Biochemist: The target is the DAC domain-containing protein from Lysinibacillus sp. D4A1_S13, and the two sequences are these.
Target: MKNNNHLKLLEGLKKVSPGTILREGIENIVQAKMGSIIVLSDLKKVRKIFNGGFRIDCKLTPSKLYELSKMDGALILNEDGTRIIYANTHLFPNPRISTTETGIMHQTAERVAKQIKVVVLAISKNRNIVTLYLGDLKYDLRDIGLILDEANS
Starting binder: PSPEEIRKIIDKIRKIAKKNRKAKSLKDIVDIVKDLKKPIKETEDEVIIELFDDQAKKVKRKIDAGAPFEEIRNFLLDTILWLKDIVENKL

Structure prediction before any mutation:
Amino acid sequence: MKNNNHLKLLEGLKKVSPGTILREGIENIVQAKMGSIIVLSDLKKVRKIFNGGFRIDCKLTPSKLYELSKMDGALILNEDGTRIIYANTHLFPNPRISTTETGIMHQTAERVAKQIKVVVLAISKNRNIVTLYLGDLKYDLRDIGLILDEANS
Amino acid sequence: PSPEEIRKIIDKIRKIAKKNRKAKSLKDIVDIVKDLKKPIKETEDEVIIELFDDQAKKVKRKIDAGAPFEEIRNFLLDTILWLKDIVENKL
Repeated sequence: MKNNNHLKLLEGLKKVSPGTILREGIENIVQAKMGSIIVLSDLKKVRKIFNGGFRIDCKLTPSKLYELSKMDGALILNEDGTRIIYANTHLFPNPRISTTETGIMHQTAERVAKQIKVVVLAISKNRNIVTLYLGDLKYDLRDIGLILDEANS
Repeated sequence: PSPEEIRKIIDKIRKIAKKNRKAKSLKDIVDIVKDLKKPIKETEDEVIIELFDDQAKKVKRKIDAGAPFEEIRNFLLDTILWLKDIVENKL
């Protein structure tokens, strides 16, 4: 892996590492079997590719992330993942941007990440998989929220 | 990282997971935190080193904050699984 892509991936992974507020909120969403798209971006970059939604502009907490994820559409957080800026947004990235995904939610998330080069998280409602997109990079975070019972081994 | 480096790191993570499963006191947790730093000696991969070190610091903060033992043990389990998954995916 090239050093520049390596550092970008590190920054993305640290935002969803155990012990972060964002990770705790994501775990609640996964355990509730809900889906979500979460965009980590400064508002200037993402403003051009979303419409609608409600401006929230609050500090991120796990409970607020969870409750706002019940709405349709995407959550917009600031780049650091410390504030929730918008909820219930409609994302419209450039449809000509190529994608490796088959589902519309994941295609949208991948296109946003490629177009404005930010971290986008897609949470699958039917799987224990959270997918992180960053530019052209894709990483599946498996077993989020699972407690492995190693006492039986 | 090379396949051999990955295998060595995974072996150390598995040993740490076994210690965490059997942990019964904060002293056990402190020993486990020290063990989290051992895998980073098996590689020069900056991502792996930083992720392990960052998580070890979080455990120390929980200890210093007086978090309940079971909260720290569960956090360690979540950490171990997360680190294992990242290393196995060869980042």
Everything we say about structure or binding here is computed, and none of it has been measured. The first step is Gln55→Trp, on the binder's helix 3. How does an amide replaced by a large ring compare with the start?

Structural biologist: The calculation sees no real difference, so the start remains the running best. Gln55 hydrogen-bonds to the backbone of the target's Pro18, while Trp55 has no steady target contact. Elsewhere, binder Lys84 gains a salt bridge with target Asp143, but binder Glu50 loses its own with target Lys14. Such gains and losses may roughly cancel.

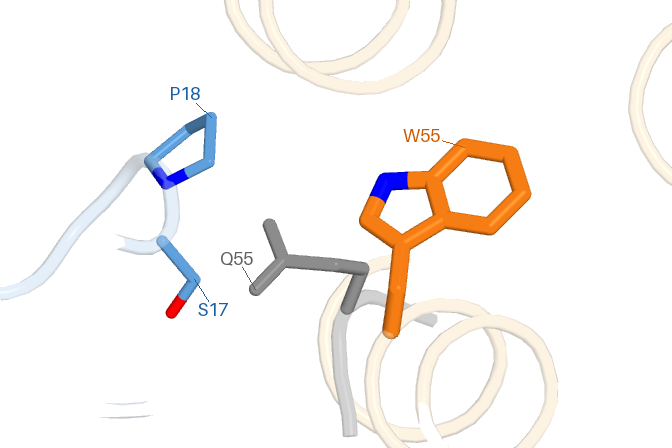
Binder edit Gln55→Trp, with the old side chain in gray, the new one in orange and target residues Ser17 and Pro18 in blue. Dashes in these pictures mark polar contacts in a single prediction; some don't hold up in repeat predictions, and the text doesn't count them.

Biochemist: From the same start, take Val47→Ile/Lys58→Glu/Phe75→Leu. The first two are on helix 3, the third on helix 4.

Structural biologist: This trio is expected to be a far weaker binder, and it is dropped. Val47 packs on target His6 and Leu10; Ile47 packs on Leu7 and Leu10. Lys58 hydrogen-bonds to Ser17 and to the backbone of Pro18, whereas Glu58 only grazes that loop. Phe75 covers Pro18 and Gly19, and Leu75 keeps only Pro18. Glu58, shorter and of opposite charge, probably cannot replace the lysine's hydrogen bonds, but the three edits can't be separated.

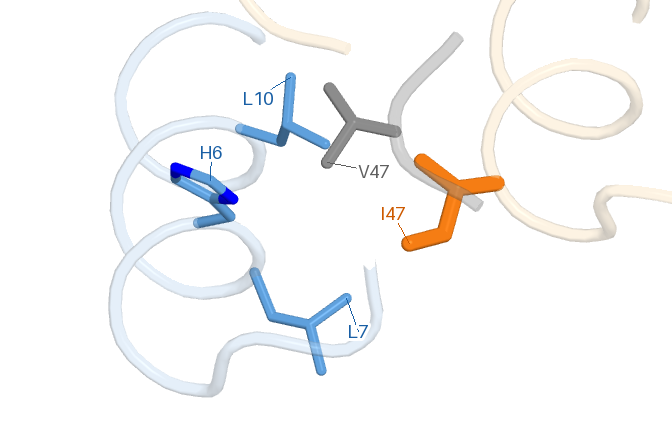
Binder edit Val47→Ile beside target residues His6, Leu7 and Leu10.

Biochemist: Next is Phe52→Tyr/Glu70→Lys/Asp78→Glu, again on the start. Position 52 is on helix 3, the other two on helix 4.

Structural biologist: The set is predicted to strengthen binding, so all three edits carry forward into a new running best. The contacts don't explain why. Positions 52 and 70 have no steady target contact before or after. Glu78 does what Asp78 did: it packs on Pro18, forms a salt bridge with target Arg23 and sits near the like-charged Glu27. Nearby, binder Leu81 gains packing on Glu150, while Ile86 loses Leu13.

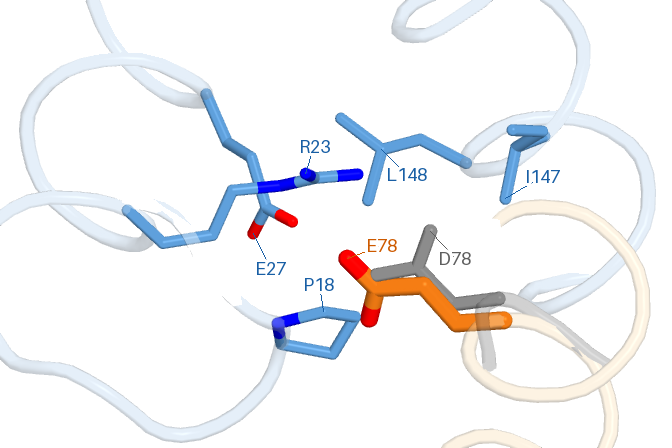
Binder edit Asp78→Glu with target residues Pro18, Arg23, Glu27, Ile147 and Leu148.

Biochemist: On that running best, Trp82→Phe alone, on helix 4. One aromatic ring replaces a larger one.

Structural biologist: The calculation favors it, and Phe82 joins the running best. Trp82 packs on Ser17 and Pro18, and so does Phe82. The other listed change is a new hydrogen bond from binder Gln55 to Ser17. Perhaps the smaller ring covers the loop while leaving its neighbors more room.

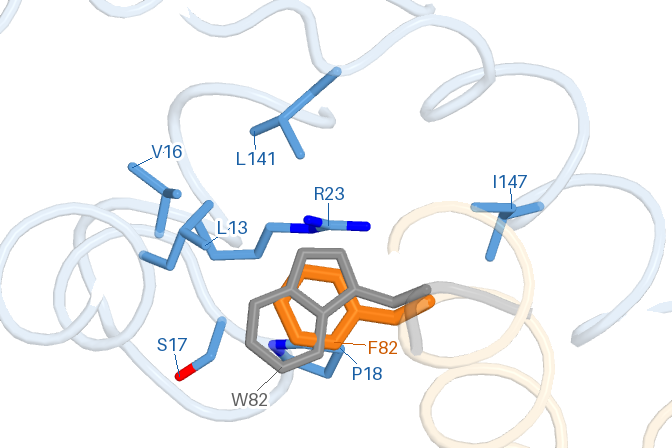
Binder edit Trp82→Phe with target residues Leu13, Val16, Ser17, Pro18, Arg23, Leu141 and Ile147.

Biochemist: Now Leu51→Lys/Lys58→Leu/Leu81→Phe, which takes a charge into one helix 3 position and out of another, and puts a ring on helix 4.

Structural biologist: That is expected to be a much weaker binder, and none of it is kept. Leu51 packs on target Leu10, Leu13 and Lys14; Lys51 has only a hydrogen bond to Ser17. Leu58 barely meets Pro18, where Lys58 made two hydrogen bonds. Phe81 stays on Ile147 but trades Glu150 for Asp143. A likely factor is the charged lysine replacing a greasy side chain beside two leucines, though the step doesn't isolate it.

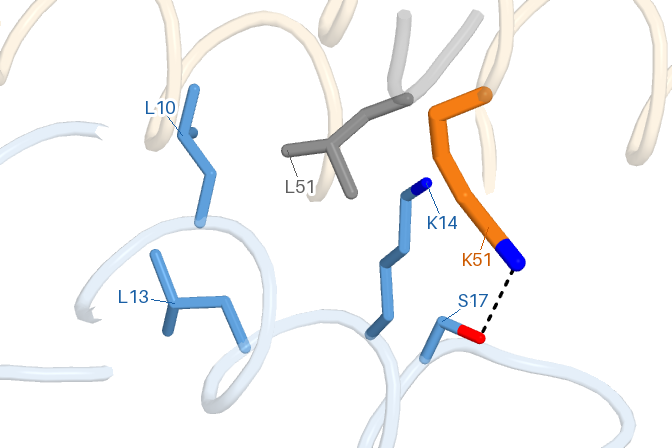
Binder edit Leu51→Lys with target residues Leu10, Leu13, Lys14 and Ser17.

Biochemist: What about Asn74→Asp by itself, on helix 4?

Structural biologist: It comes out level with the running best, which stays as it was. Asn74 packs on target Ala151, and Asp74 has no steady contact there. Binder Asp85 picks up packing on Asp143. The small contact with Ala151 may simply count for little.

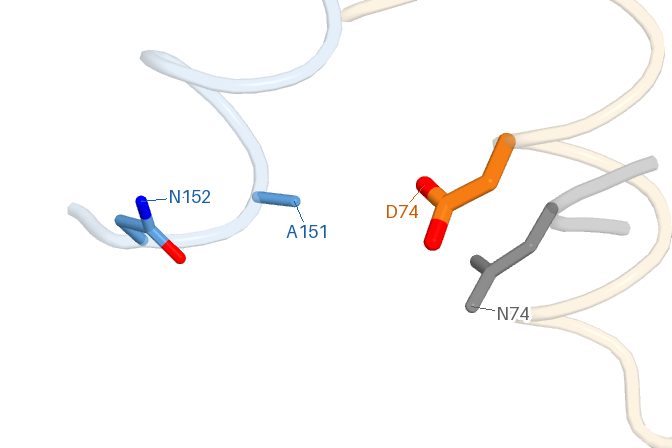
Binder edit Asn74→Asp beside target residues Ala151 and Asn152.

Biochemist: Then three ring edits together: Leu51→Phe/Phe75→Tyr/Phe82→His.

Structural biologist: The calculation strongly disfavors them, so they are set aside. Phe51 keeps Leu51's contacts and adds Ser17. Tyr75 keeps Pro18 but loses Gly19. His82 keeps Ser17 and Pro18 and adds Leu141. Meanwhile Gln55 loses its hydrogen bonds to Ser17 and the Pro18 backbone, and Lys58 loses the one to Ser17. Those lost bonds may explain much of the drop, but not which edit causes it.

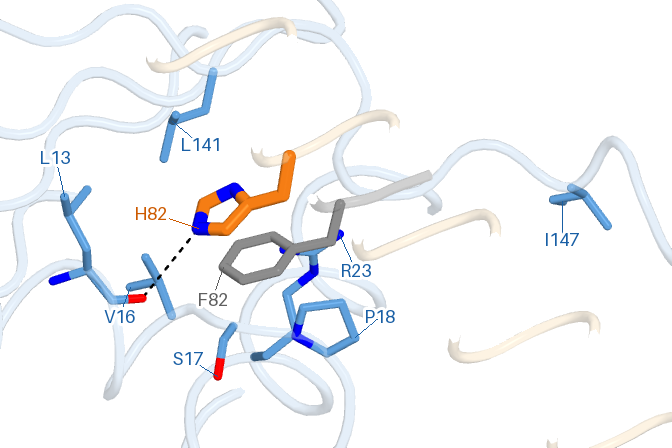
Binder edit Phe82→His with target residues Leu13, Val16, Ser17, Pro18, Arg23, Leu141 and Ile147.

Biochemist: Phe75→Ala tests one ring on its own. How does it compare with the running best?

Structural biologist: It is predicted to weaken binding greatly, and Phe75 stays. The phenylalanine packs on Pro18 and Gly19; Ala75 has no steady target contact. Binder Glu78 also loses its salt bridge with Arg23. Because this is a single edit, the loss belongs to it, most simply because alanine is too small to cover the loop.

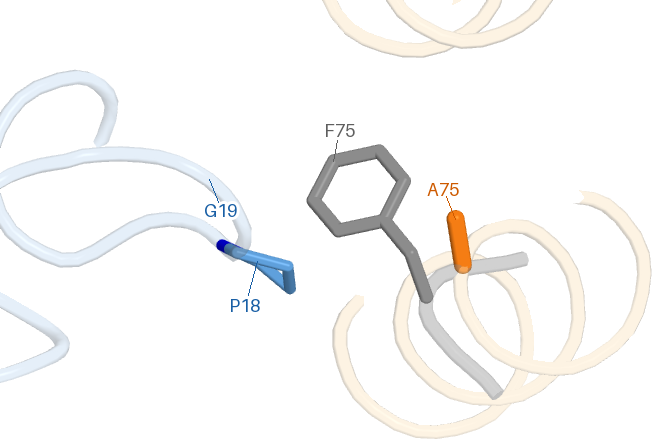
Binder edit Phe75→Ala beside target residues Pro18 and Gly19.

Biochemist: Back to position 55, with Gln55→Asn. The amide stays, but the side chain is shorter.

Structural biologist: It is expected to be a weaker binder, by a clear but not large margin, and Gln55 is kept. Gln55 hydrogen-bonds to Ser17 and to the Pro18 backbone and packs on Pro18. Asn55 only brushes both residues, and Phe75 loses Gly19. The shorter side chain probably falls short of the loop.

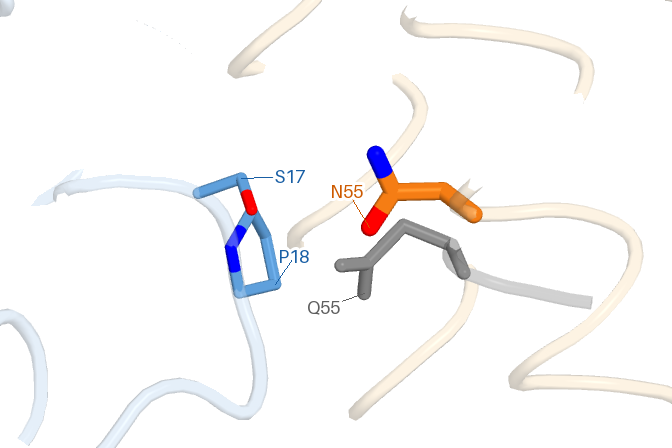
Binder edit Gln55→Asn beside target residues Ser17 and Pro18.

Biochemist: Helix 4 again: Leu77→Phe/Phe82→Glu/Lys90→Arg.

Structural biologist: This group is disfavored by a wide margin, and the running best is unchanged. Glu82 keeps Pro18, loses Ser17, and gains Leu141 plus a salt bridge with Arg23. Phe77 moves from Ala151 to Glu150. Lys90 packs on Leu9, but Arg90 has no steady contact. The new salt bridge evidently doesn't rescue the group, perhaps because glutamate lacks the ring's greasy surface.

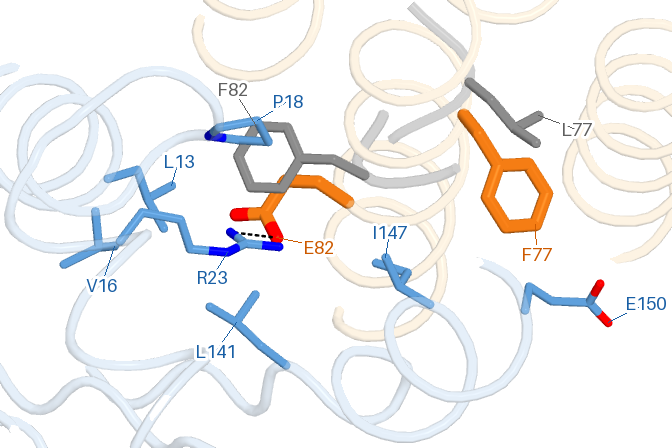
Binder edits Phe82→Glu and Leu77→Phe with target residues Leu13, Val16, Pro18, Arg23, Leu141, Ile147 and Glu150.

Biochemist: Next, Val47→Trp/Glu78→Arg/Asp85→Tyr: two larger rings and a reversed charge.

Structural biologist: The prediction is a much weaker binder, so nothing carries over, and the contacts don't show why. Val47 packs on His6 and Leu10; Trp47 keeps both, adds Leu9 and Leu13, and hydrogen-bonds to His6. Arg78 swaps the salt bridge with Arg23 for one with Glu27. Asp85 sits near the like-charged Asp143, while Tyr85 packs on Asp140, Leu141, Arg142 and Asp143 and hydrogen-bonds to the backbone of Asp140 and Arg142. More contact does not mean a better predicted binder here.

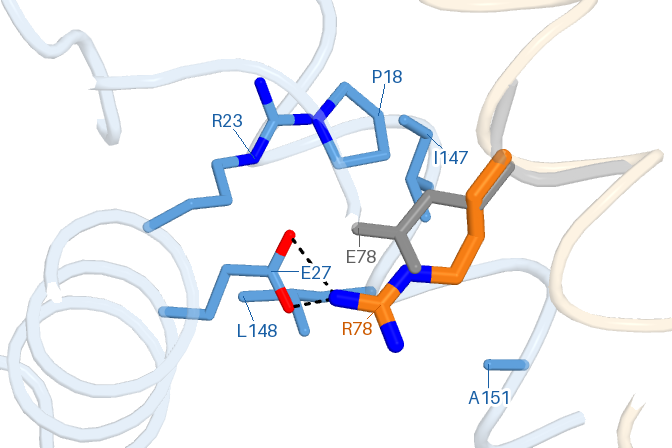
Binder edit Glu78→Arg with target residues Pro18, Arg23, Glu27, Ile147, Leu148 and Ala151.

Biochemist: Arg21→Lys/Leu51→Trp/Phe82→Leu reaches helix 1 as well. Does it compete with the running best?

Structural biologist: No, it is predicted to weaken binding severely and is dropped. Arg21 has a salt bridge with Glu150 that Lys21 hardly replaces. Trp51 loses Leu10, Leu13 and Lys14, keeping only a hydrogen bond to Ser17. Leu82 holds Ser17 but exchanges Pro18 for Leu141. Gln55 loses both hydrogen bonds and Lys58 the one to Ser17. Trp51 may be too bulky for the leucine's place, though its share of the loss is unknown.

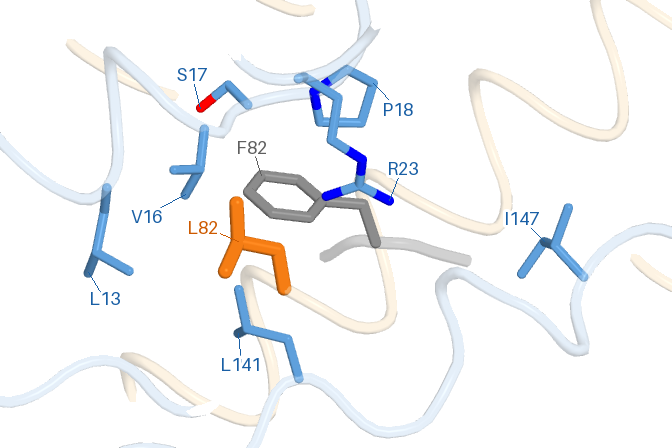
Binder edit Phe82→Leu with target residues Leu13, Val16, Ser17, Pro18, Arg23, Leu141 and Ile147.

Biochemist: And Arg21→Gln/Phe75→Val/Leu81→Arg?

Structural biologist: The calculation rates it about even, so the running best stands. Gln21 gives up the salt bridge with Glu150 and packs on Leu148. Val75 has no steady contact, where Phe75 covers Pro18 and Gly19. Leu81 packs on Ile147 and Glu150; Arg81 packs on Asp143 and Leu146 and hydrogen-bonds to the Leu146 backbone. Those new contacts may offset what is lost, so this doesn't show that Val75 is harmless alone.

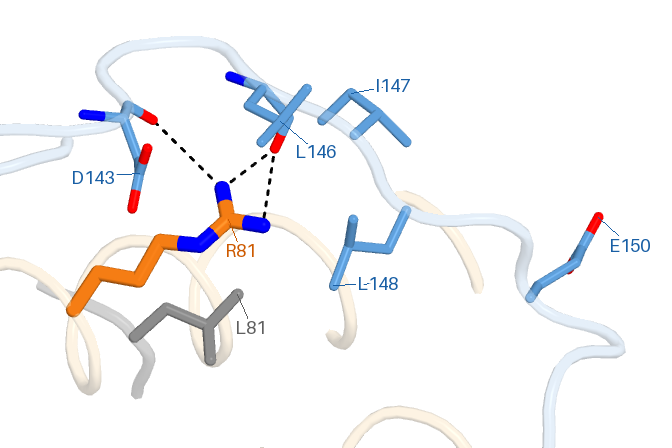
Binder edit Leu81→Arg with target residues Asp143, Leu146, Ile147, Leu148 and Glu150.

Biochemist: Now Phe82→Gln/Asp85→Glu/Ile86→Leu, all on helix 4.

Structural biologist: It is expected to bind far more weakly, and all three are discarded. Gln82 leaves Ser17 and Pro18 for a hydrogen bond to Arg23 and packing on Leu141. Glu85 packs on Leu141 and Arg142 and hydrogen-bonds to the backbone of Arg142 and Asp143, still near Asp143's like charge. Leu86 packs on Tyr139, which Ile86 barely meets. Losing the ring at 82 is a plausible cause, but not an isolated one.

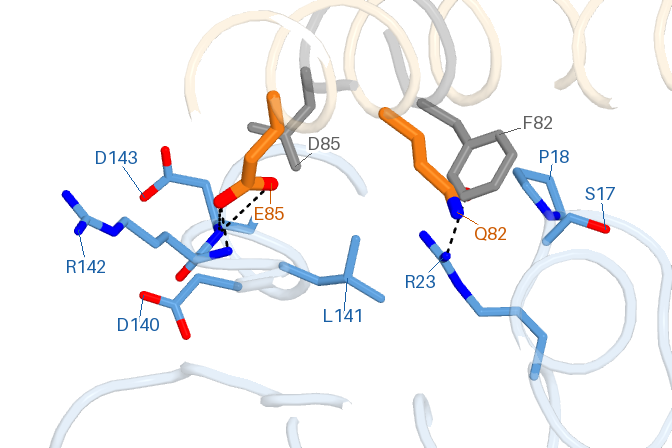
Binder edits Phe82→Gln and Asp85→Glu with target residues Ser17, Pro18, Arg23, Asp140, Leu141, Arg142 and Asp143.

Biochemist: Asn74→His/Glu78→Arg/Leu81→Phe brings back two side chains seen earlier in other company.

Structural biologist: Together they are favored by the calculation, and all three enter the running best. His74 still packs on Ala151. Arg78 keeps Pro18 and Ile147 but pairs with Glu27 instead of Arg23. Phe81 keeps Ile147, leaves Glu150, and adds Asp143 and Leu146. Turning a like-charge neighbor, Glu27, into a partner may help, but the gain can't be assigned to one edit.

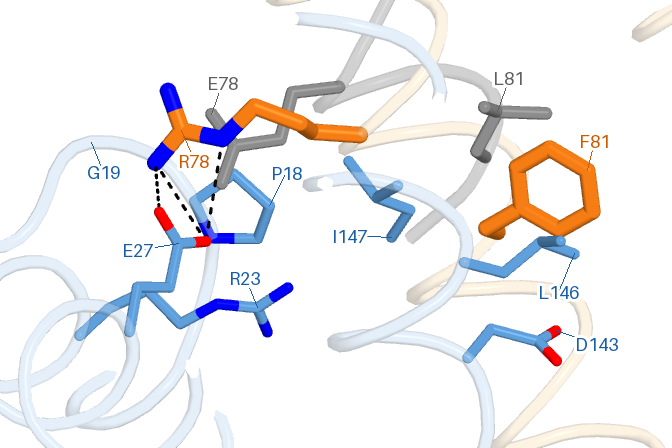
Binder edits Glu78→Arg and Leu81→Phe with target residues Pro18, Gly19, Arg23, Glu27, Asp143, Leu146 and Ile147.

Biochemist: On top of that, Arg21→Asn/Leu51→Trp/Thr79→Val.

Structural biologist: This is predicted to be a far weaker binder, so the running best keeps its residues. The whole binder shifts on the target. Asn21 barely reaches Glu150, with which Arg21 forms a salt bridge. Trp51 keeps Lys14 and gains a hydrogen bond to Ser17, but loses Leu10 and Leu13. Position 79 only skims Pro18 either way. Val47 also loses His6 and Leu9. Trp51's bulk may again be a poor fit, though the edits came together.

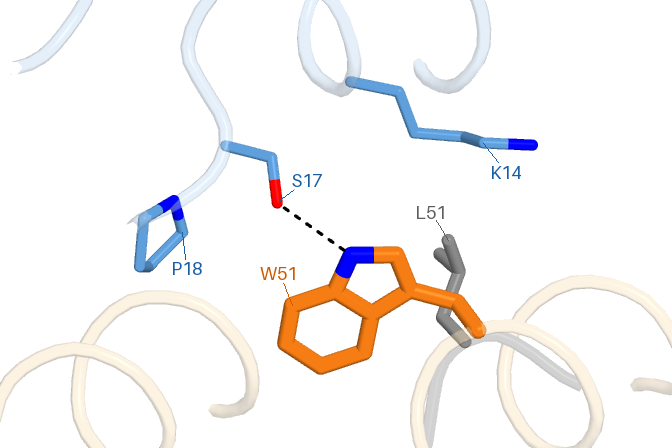
Binder edit Leu51→Trp with target residues Lys14, Ser17 and Pro18, the old binder laid onto the new pose.

Biochemist: Which design is the overall best, and what does it contain?

Structural biologist: It is the running best from the His74/Arg78/Phe81 step, expected to be a far stronger binder than the start. It carries Phe52→Tyr, Glu70→Lys, Asn74→His, Asp78→Arg, Leu81→Phe and Trp82→Phe.
Final binder: PSPEEIRKIIDKIRKIAKKNRKAKSLKDIVDIVKDLKKPIKETEDEVIIELYDDQAKKVKRKIDAGAPFKEIRHFLLRTIFFLKDIVENKL

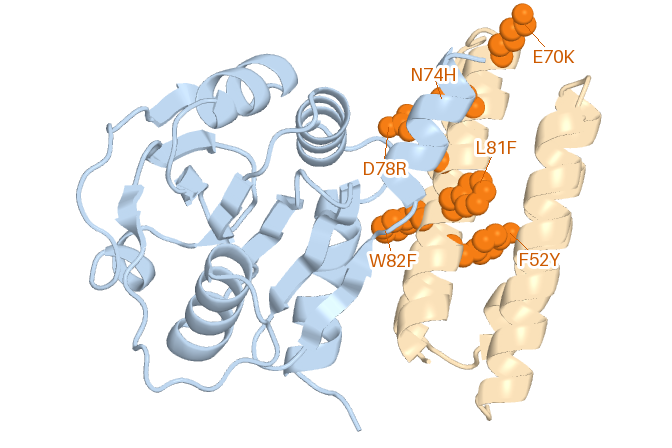
The whole final complex, with the target in pale blue, the binder in pale orange and the side chains that differ from the start as orange spheres.

Biochemist: So what does this target want from a binder?

Structural biologist: The predictions favor greasy side chains of moderate size on helix 3. Val47 and Leu51 face His6, Leu9, Leu10 and Leu13, and every replacement tried there sat in a much weaker group, whether larger or charged.

The Ser17–Pro18–Gly19 loop wants polar reach from helix 3 and rings from helix 4. Gln55 is better than Asn55, though Trp55 broke even in the starting design. Lys58 hydrogen-bonds to the loop, and Glu or Leu there appeared only in much weaker groups. Phe75 matters: alanine alone costs a lot, although valine was tolerated in company. At 82, Phe beats Trp in a direct test, while His, Glu, Leu and Gln came only in losing groups.

Around the edge, match charges. Arg21 pairs with Glu150 and Arg78 with Glu27, but Gln21 was tolerated in one group, and Arg78 also appeared in a losing one. Phe81 suits the Asp143–Ile147 stretch in the best design, yet it too has failed in other company. Position 74 looks forgiving.

Avoid trimming the side chains that cover the loop, putting charge at 51, or forcing tryptophan into 47 or 51. And don't judge an edit by added contacts alone.